Biochemist: Which surface of the target does the binder cover?

Structural biologist: A patch of helices and loops, mixing charged and nonpolar side chains, on a helix-turn-helix transcriptional regulator from Paenibacillus. All structures and binding effects here are computed, with nothing made or measured.

Biochemist: The target sequence is MNNNDDKGYTGVRIKEARELKRLAQEQVAVLVDTSVRHYQRIEAGQDIPNVILALEICRVLEIDPRDVEEWQDSSKRPRRRRSLE

The starting antibody Fv is VH: EVQLQESGPSLVKPSQTLSLTCSVTGDSITSYGSSWIRKFPGNKLEYMGYINPFYYTYYHPSLKSRISITRDTSKNQYYLQLNSVTTEDTATYYCASGTGAVWGAGTTVTVSS VL: DIVLTQSPATLSVTPGDSVSLSCRASQSVSRSVHWYQQKSHESPRLLIKYTRHLESGIPSRFSGSGSGTDFTLSINSVETEDFGMYFCQQFTISSDTFGGGTKLEIK

Here is the predicted structure of the unmutated complex.
């Protein structure tokens, strides 16, 4: 098992928030105006969205951006846009 | 601030259809969904179902043959229909936001002849 | 269908005691558990999201833990306003259920 849900997590995963709201990945992609593939990579922690997309995801999923686990580890993020600062 | 409020009859006769409305203020429901939950005498909760912003529904299996959840974004409302009620459907009915962070005050419905 | 079993059904304590409430799922729900408090004549109040994330405005004496099938709500130093019903909820894309509840009452 390469992941343990109890170890090291301090916030909310995007997938958990999406499933609570009974949204398919495709439906979130429509609501936030991005491709399904791009959204899937964001949810998998493979891409970091720009600030506009990140805020739209959080609005739709009703999560605080500061609590999104996929975005809390700065060592894994590509260079972020300055508007987040 | 988002607020939810249930409305509907407090008394329904057996075999009739229970119809409840959840009115939402403070934000548009266009991008959001809602849950319906009921609390039976004896303090037991049952998750009844959910409608998402794309009108897809989840219904508790025991209710699936007689429940319908709908919404009307122009009125900013969600609706619950429960057909063919019996005295076992006597409960307090709540609507709640999809996150569970906001609940209506609840409306008590008695099913009795 | 995923069954949540809460234990004990009733827990009698004195203010100042620390307590733990159990919620066990019939199959794995990963971290997808919320905890609610419901006092008499009130609507449920969300306490803990996603097993351990404290909802805004909830006192830090509440905490959650667990994963998979076993989940715990802990209250460190129970206060008089904490008495009431406590429910766990699990949610997956295909299922959403509540536990039977634990009543926390004054001894």
């Amino acid at each position: 098992m390469n992941n343990n849900d109890d170890k090291g997590y301090t916030g909310v995963r995007i997938k958990e928030a999406r499933e609570l709201k009974r949204l398919a990945q495709e439906q979130v992609a429509v609501l936030v105006d991005t491709s399904v593939r791009h959204y899937q990579r964001i949810e998998a922690g493979q891409d970091i969205p720009n600030v506009i997309l990140a805020l739209e995801i959080c609005r739709v999923l009703e999560i605080d951006p500061r609590d999104v686990e996929e975005w809390q580890d700065s060592s894994k993020r590509p260079r972020r846009r300055r508007s987040l600062e | 601030e988002v607020q939810l409020q249930e409305s509907g009859p407090s008394l329904v006769k057996p075999s009739q259809t229970l119809s409840l409305t959840c009115s939402v203020t403070g934000d548009s429901i266009t991008s959001y969904g809602s849950s319906w939950i009921r609390k039976f005498p004896g303090n037991k909760l049952e998750y009844m179902g959910y409608i998402n912003p794309f009108y897809y529904t989840y219904y508790h299996p025991s209710l699936k043959s007689r429940i319908s959840i709908t919404r009307d974004t122009s009125k900013n409302q969600y609706y619950l229909q429960l057909n063919s009620v019996t005295t076992e459907d006597t409960a307090t009915y709540y609507c709640a936001s999809g996150t569970g962070a906001v609940w209506g005050a609840g409306t008590t419905v008695t099913v009795s002849s | 269908d995923i069954v949540l079993t809460q234990s004990p059904a009733t827990l009698s304590v004195t203010p100042g005691d620390s307590v733990s409430l159990s919620c066990r799922a019939s199959q794995s729900v990963s971290r997808s558990v919320h905890w609610y408090q419901q006092k008499s004549h009130e609507s449920p109040r969300l306490l803990i999201k996603y097993t351990r994330h404290l909802e805004s405005g909830i006192p830090s004496r509440f905490s959650g833990s667990g994963s998979g099938t076993d989940f715990t709500l802990s209250i460190n130093s129970v206060e008089t306003e904490d008495f009431g019903m406590y429910f766990c909820q699990q949610f997956t894309i295909s299922s959403d259920t509540f536990g039977g509840g634990t009543k926390l009452e004054i001894k």

Numbering is sequential along each chain. H: and L: mark the binder's heavy and light chains, and unprefixed residues are the target's. What happens with H:Ser31Arg/L:Arg52Ser/L:Ile93Gly?

Structural biologist: H:Ser31 in CDR-H1 grazes Leu31 and Arg59, L:Arg52 in CDR-L2 hydrogen-bonds to the Tyr9 backbone, and L:Ile93 in CDR-L3 contacts Arg22. The combination is predicted to strengthen binding and becomes the baseline. L:Gly93 makes a backbone hydrogen bond to Glu19, but L:Ser52 only brushes Thr10, and H:Arg31 sits near the like-charged Arg59. These contacts don't readily explain the gain.

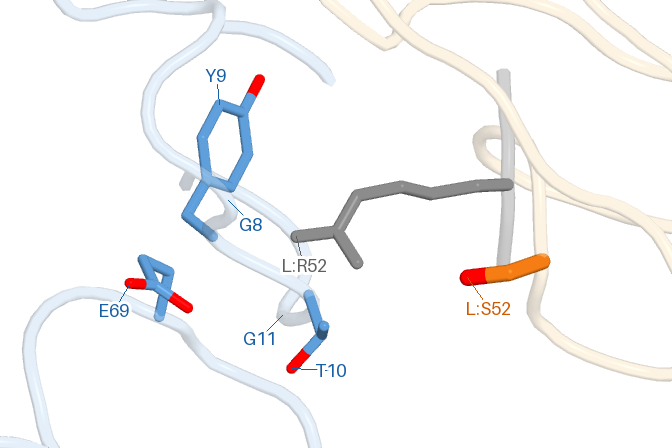
L:Arg52Ser near Tyr9 and Thr10, with the old side chain gray, the new one orange and target residues blue. Dashes in these pictures mark polar contacts in a single prediction; the text follows the consensus of the predictions, so the two can differ.

Biochemist: What about H:Tyr56Asp/H:Gly98Asp/L:Gly93Arg?

Structural biologist: H:Tyr56 in CDR-H2 skims Gln27, H:Gly98 in CDR-H3 skims Leu20, and L:Gly93 has its Glu19 bond. This step comes out ahead in the prediction and is carried forward. H:Asp56 hydrogen-bonds to Gln27, while H:Asp98 forms a salt bridge with Lys21 and a backbone hydrogen bond to Arg22. Together these probably outweigh placing H:Asp98 near Glu62 and L:Arg93 near Arg18, both like-charge pairings.

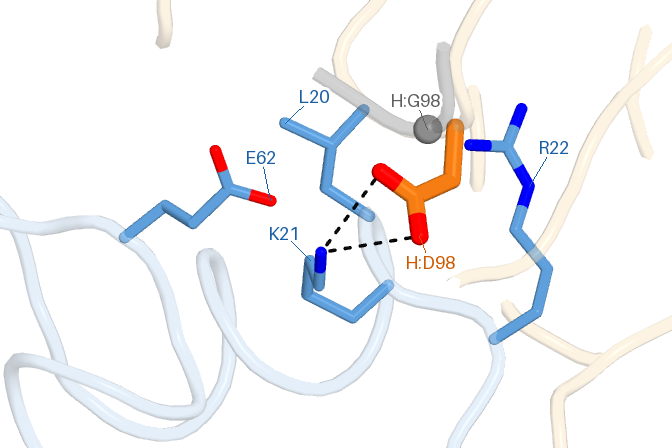
H:Gly98Asp beside Lys21, Arg22 and Glu62.

Biochemist: And H:Asp98Thr/L:Ser30Gly/L:Val33Leu?

Structural biologist: H:Asp98 holds Lys21 and Arg22. In CDR-L1, L:Ser30 lightly touches Arg13 and Glu16, and L:Val33 has no lasting contact. The variant underperforms in silico, so the baseline stays. H:Thr98 rests against Arg22, and neither new light-chain residue engages the target. Losing the Lys21 salt bridge is the likeliest cost.

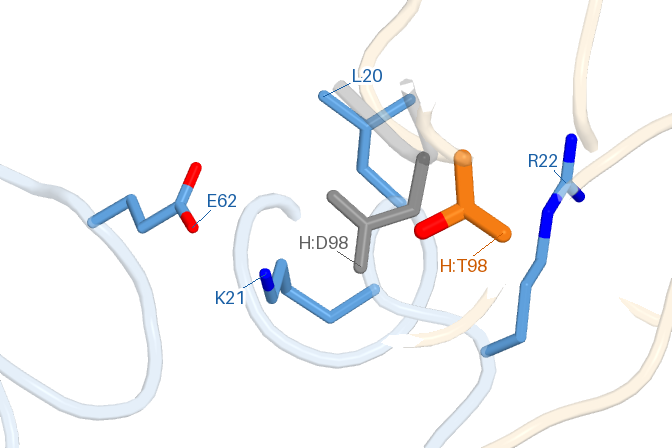
H:Asp98Thr with Lys21 and Arg22.

Biochemist: How does H:Ser35Tyr/H:Phe54Ser/L:Ser52Thr fare?

Structural biologist: H:Ser35 just reaches Arg22, H:Phe54 in CDR-H2 lies against Leu23, Gln27, Val30 and Leu31, and L:Ser52 makes no consistent contact. The result is a large predicted loss, and it is dropped. The complex cannot be modelled reliably, so the new contacts are unknown. Serine may leave that mostly nonpolar patch uncovered, or tyrosine may crowd Arg22.

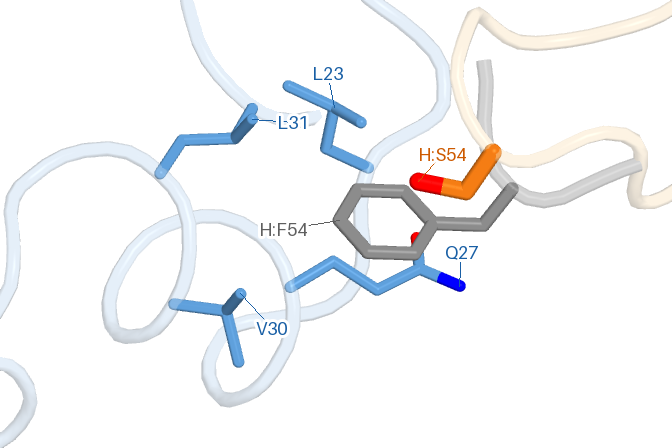
H:Phe54Ser by Leu23, Val30 and Leu31, with the variant laid onto the baseline pose.

Biochemist: What does H:Asp98Gly/L:Ser52Arg do?

Structural biologist: It restores two starting residues, replacing the aspartate paired with Lys21 and a serine with no stable partner. It is predicted to weaken binding and is set aside. H:Gly98 only grazes Leu20, and L:Arg52 skims Asp6, Tyr9 and Thr10. H:Tyr50 regains Lys21 and H:Arg31 pairs with Glu56, but these apparently cannot make up for the aspartate.

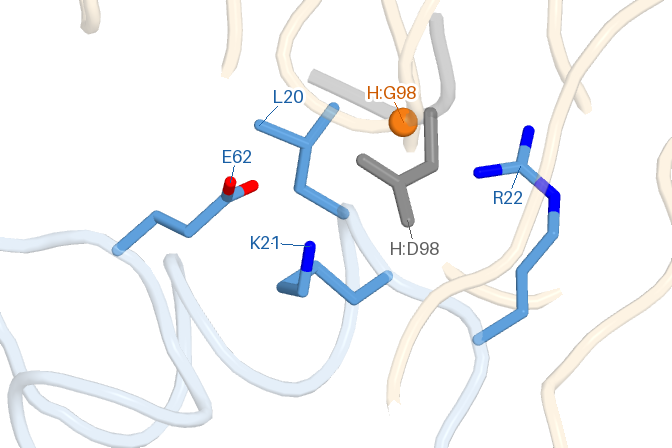
H:Asp98Gly near Leu20 and Lys21.

Biochemist: Next, H:Tyr50Phe/H:Asp98Met/L:Ser52Asn?

Structural biologist: H:Tyr50 in CDR-H2 leans on Arg22, H:Asp98 bridges to Lys21, and L:Ser52 is essentially free. This comes out behind in the prediction, leaving the baseline unchanged. H:Phe50 keeps the Arg22 contact, and L:Asn52 hydrogen-bonds to the Tyr9 backbone. H:Met98 lies against Lys21 and Arg22 but carries no charge, suggesting that filling the space is not enough.

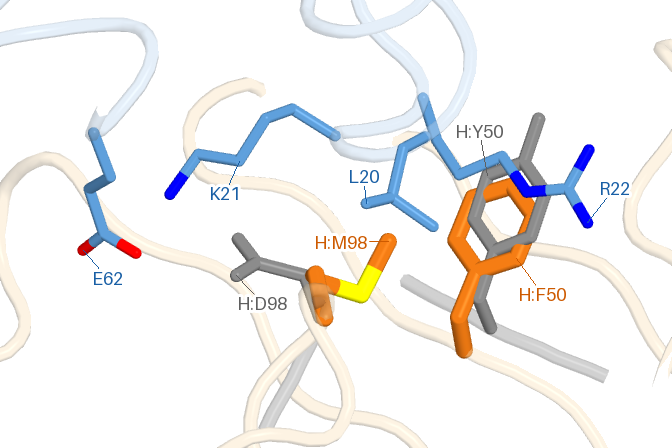
H:Asp98Met and H:Tyr50Phe around Lys21 and Arg22.

Biochemist: What comes of H:Asn52Tyr/H:Thr99Trp/L:Arg93Leu?

Structural biologist: H:Asn52 in CDR-H2 hydrogen-bonds to Gln27 and the Arg22 backbone, H:Thr99 in CDR-H3 touches Leu20 and Glu62, and L:Arg93 is near Arg18. The variant underperforms badly in silico and is discarded. No dependable binding arrangement emerges. Two bulky aromatics may not fit where small polar residues sat, though the responsible substitution is unclear.

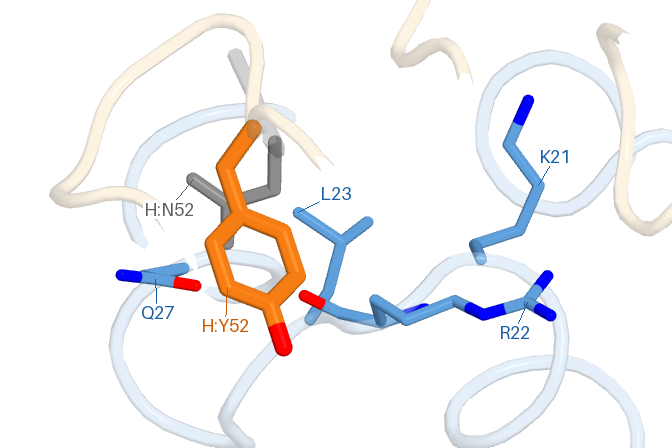
H:Asn52Tyr near Arg22 and Gln27, with the variant laid onto the baseline pose.

Biochemist: And H:Pro53Ile/L:His53Ile?

Structural biologist: H:Pro53 in CDR-H2 touches Leu23, and L:His53 in CDR-L2 touches Asp67. The pair gives a predicted gain and becomes the baseline. H:Ile53 meets the helical Leu31, while L:Ile53 covers Gly11 and Val12 as well as Asp67. Better nonpolar packing may explain it, but hydrogen bonds also appear from L:Ser30 to Glu16, L:Arg31 to Tyr9 and L:Arg93 to Glu19.

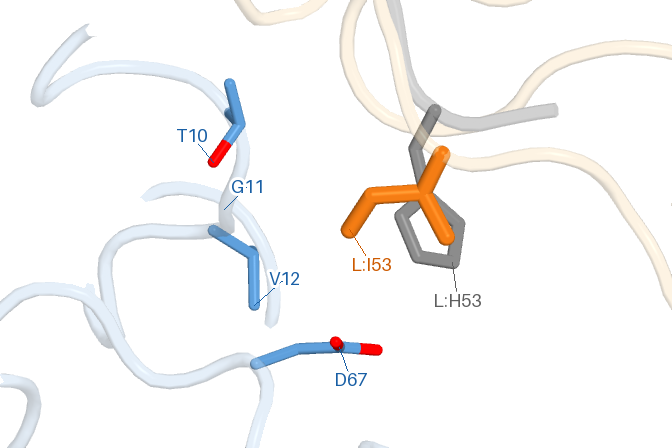
L:His53Ile with Gly11, Val12 and Asp67.

Biochemist: How about H:Asn52Gln/H:Phe54Met/L:Arg93Ser?

Structural biologist: H:Asn52 bonds to Arg22 and Gln27 and touches Leu23, H:Phe54 covers Leu23, Gln27 and Leu31, and L:Arg93 bonds through its backbone to Glu19. This is predicted to weaken binding sharply, so the baseline stands. H:Gln52 keeps both hydrogen bonds, but neither it nor H:Met54 reaches Leu23. L:Ser93 loses the Glu19 bond, and neighboring L:Ser94 releases Glu19 and Arg22. Both losses plausibly contribute.

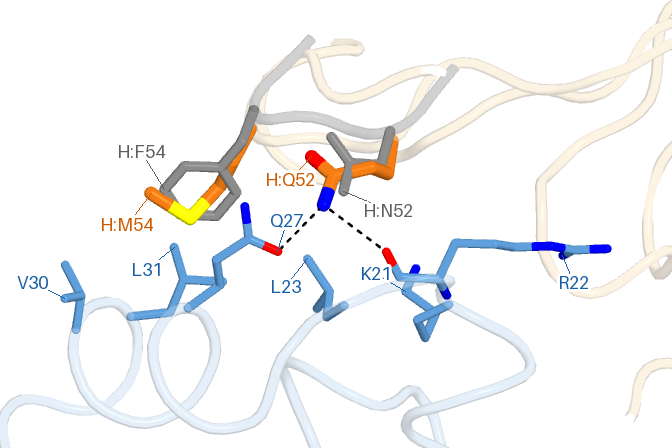
H:Asn52Gln and H:Phe54Met around Arg22, Leu23 and Gln27.

Biochemist: What happens with L:Tyr50Val/L:Asp96His?

Structural biologist: L:Tyr50 in CDR-L2 spans Val12, Glu16, Ala17, Leu20 and Ile63, and L:Asp96 in CDR-L3 forms a salt bridge with Arg22. The variant comes out far behind in the prediction and is rejected. The binder shifts, L:Val50 retains only Val12, and L:His96 offers Arg22 a hydrogen bond and packing in place of the ion pair. Valine seems too small for this surface, although the lost charge could matter as much.

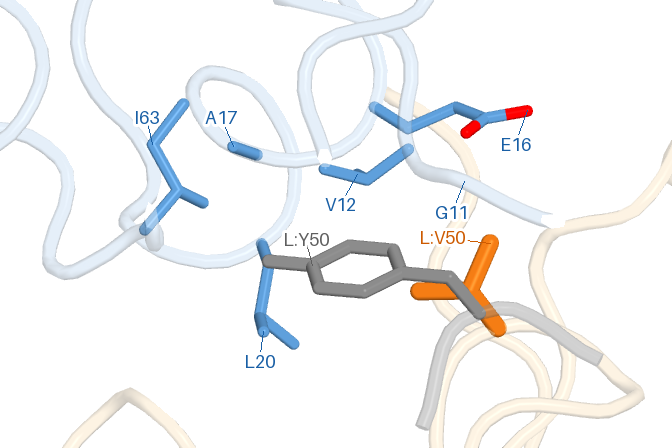
L:Tyr50Val with Val12, Glu16, Ala17, Leu20 and Ile63.

Biochemist: And H:Tyr50His/L:Ser32Asn/L:Ser52Asp?

Structural biologist: H:Tyr50 rests against Arg22, L:Ser32 in CDR-L1 grazes Glu16, and L:Ser52 brushes Thr10 and Gly11. This is a predicted loss and is not kept. H:His50 retains Arg22 and adds a hydrogen bond to the Lys21 backbone, while the other two remain peripheral. The cost may be indirect, since L:Arg31 loses its Tyr9 bond and its Glu69 salt bridge.

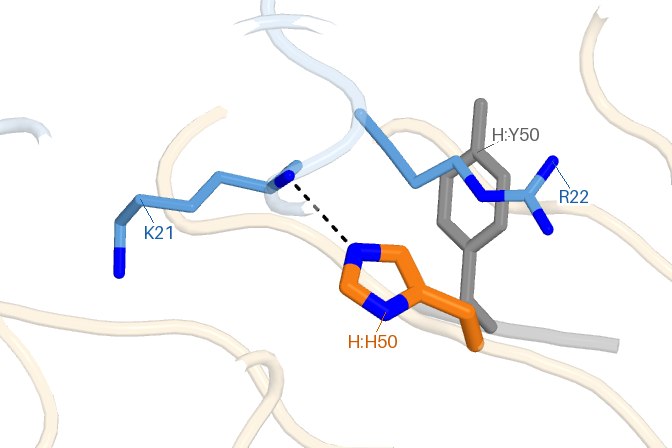
H:Tyr50His beside Lys21 and Arg22.

Biochemist: What about H:Asp98Thr/L:Arg93Ile/L:Ser94Phe?

Structural biologist: H:Asp98 pairs with Lys21, L:Arg93 and L:Ser94 both hydrogen-bond to Glu19, and the serine also touches Arg22. The variant underperforms by a wide margin in silico, so the baseline holds. H:Thr98 again lacks the salt bridge, L:Ile93 only skims Glu19, and L:Phe94 finds no lasting partner. The drop exceeds that of the earlier threonine variant, perhaps because CDR-L3 also loses its hold on Glu19.

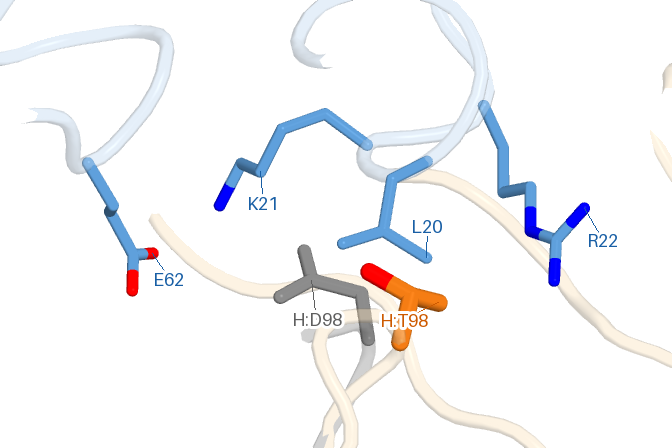
H:Asp98Thr among Leu20, Lys21, Arg22 and Glu62.

Biochemist: How does H:Asp56Lys/L:Ile53Phe do?

Structural biologist: H:Asp56 hydrogen-bonds to Gln27, and L:Ile53 covers Gly11, Val12 and Asp67. The pair is predicted to weaken binding and is left out. L:Phe53 reaches the same residues, but H:Lys56 merely grazes Gln27. The missing hydrogen bond is the more evident explanation.

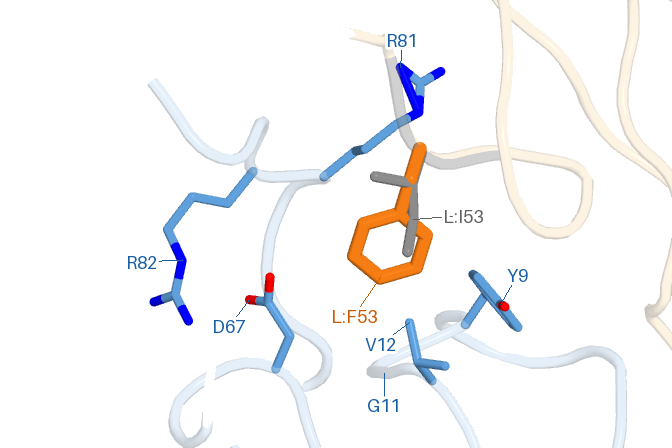
L:Ile53Phe near Gly11, Val12 and Asp67, with the baseline binder laid onto the new pose.

Biochemist: And H:Phe54His/H:Asp56Ser/L:Ser30Lys?

Structural biologist: H:Phe54 lies over Leu23, Gln27 and Leu31, H:Asp56 bonds to Gln27, and L:Ser30 bonds to Glu16. Here the predicted loss is large, and the baseline remains. The binder's placement is too uncertain to read contacts from. Histidine may be too polar for the leucines, but both hydrogen bonds are also at risk.

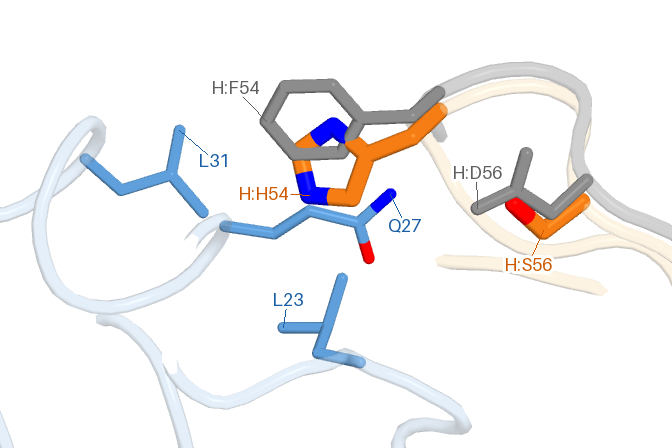
H:Phe54His and H:Asp56Ser near Leu23, Gln27 and Leu31, with the variant laid onto the baseline pose.

Biochemist: What does H:Tyr32His/H:Phe54Leu/H:Asp98Glu give?

Structural biologist: H:Tyr32 in CDR-H1 sits against Glu62, H:Phe54 covers Gln27 and both leucines, and H:Asp98 holds Lys21 and Arg22. It comes out far behind in the prediction and is not adopted. H:His32 hydrogen-bonds to Glu62. H:Glu98 keeps the Lys21 salt bridge but loses the backbone bond to Arg22, and H:Leu54 misses Leu23. Preserving charge and nonpolar character seems insufficient without the shape.

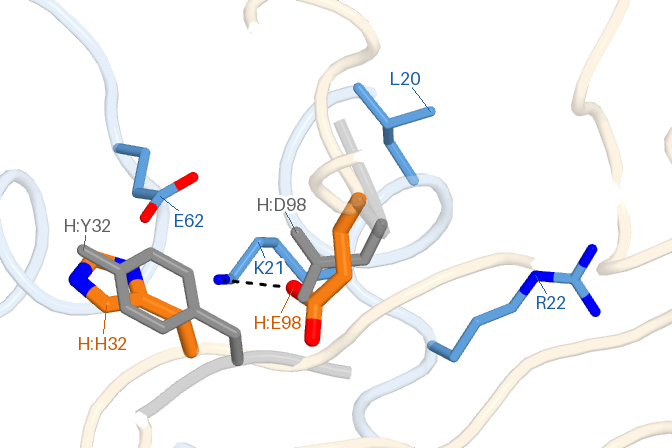
H:Asp98Glu and H:Tyr32His around Lys21, Arg22 and Glu62.

Biochemist: Which design is best overall?

Structural biologist: The baseline reached with H:Pro53Ile/L:His53Ile. It is predicted to bind far more strongly than the start, with a confidently modelled interface. It carries H:Ser31Arg/H:Pro53Ile/H:Tyr56Asp/H:Gly98Asp and L:Arg52Ser/L:His53Ile/L:Ile93Arg, giving VH: EVQLQESGPSLVKPSQTLSLTCSVTGDSITRYGSSWIRKFPGNKLEYMGYINIFYDTYYHPSLKSRISITRDTSKNQYYLQLNSVTTEDTATYYCASDTGAVWGAGTTVTVSS VL: DIVLTQSPATLSVTPGDSVSLSCRASQSVSRSVHWYQQKSHESPRLLIKYTSILESGIPSRFSGSGSGTDFTLSINSVETEDFGMYFCQQFTRSSDTFGGGTKLEIK

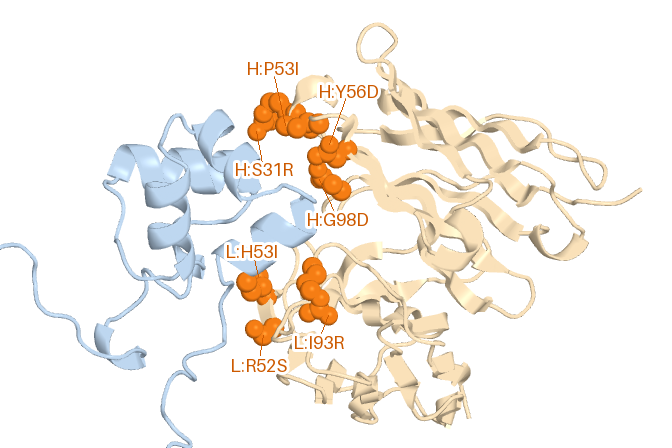
The whole final complex, with the target pale blue, the binder pale orange and side chains that differ from the start as orange spheres.

Biochemist: So what does this target want from a binder?

Structural biologist: Substitutions always come in groups here, so individual roles are inferred. The predictions favor aspartates at H:98 and L:96 to pair with Lys21 and Arg22, and H:Tyr50 alongside Arg22. Around Gln27 they favor short hydrogen-bonding side chains, H:Asn52 and H:Asp56.

The flanking surfaces suit nonpolar cover: H:Phe54 and H:Ile53 over the Leu23 and Leu31 patch, L:Tyr50 across Val12, Ala17, Leu20 and Ile63, and L:Ile53 over Gly11 and Val12. At the edge, the favored design keeps L:Arg31 paired with Glu69 and the Glu19 hydrogen bonds of L:Arg93 and L:Ser94.

The predictions argue against neutralizing or lengthening H:Asp98, shrinking L:Tyr50, or putting bulky aromatics at H:52, H:99 or L:94. They also favor leaving H:Phe54 alone, since every variant that replaces it shows a large predicted loss.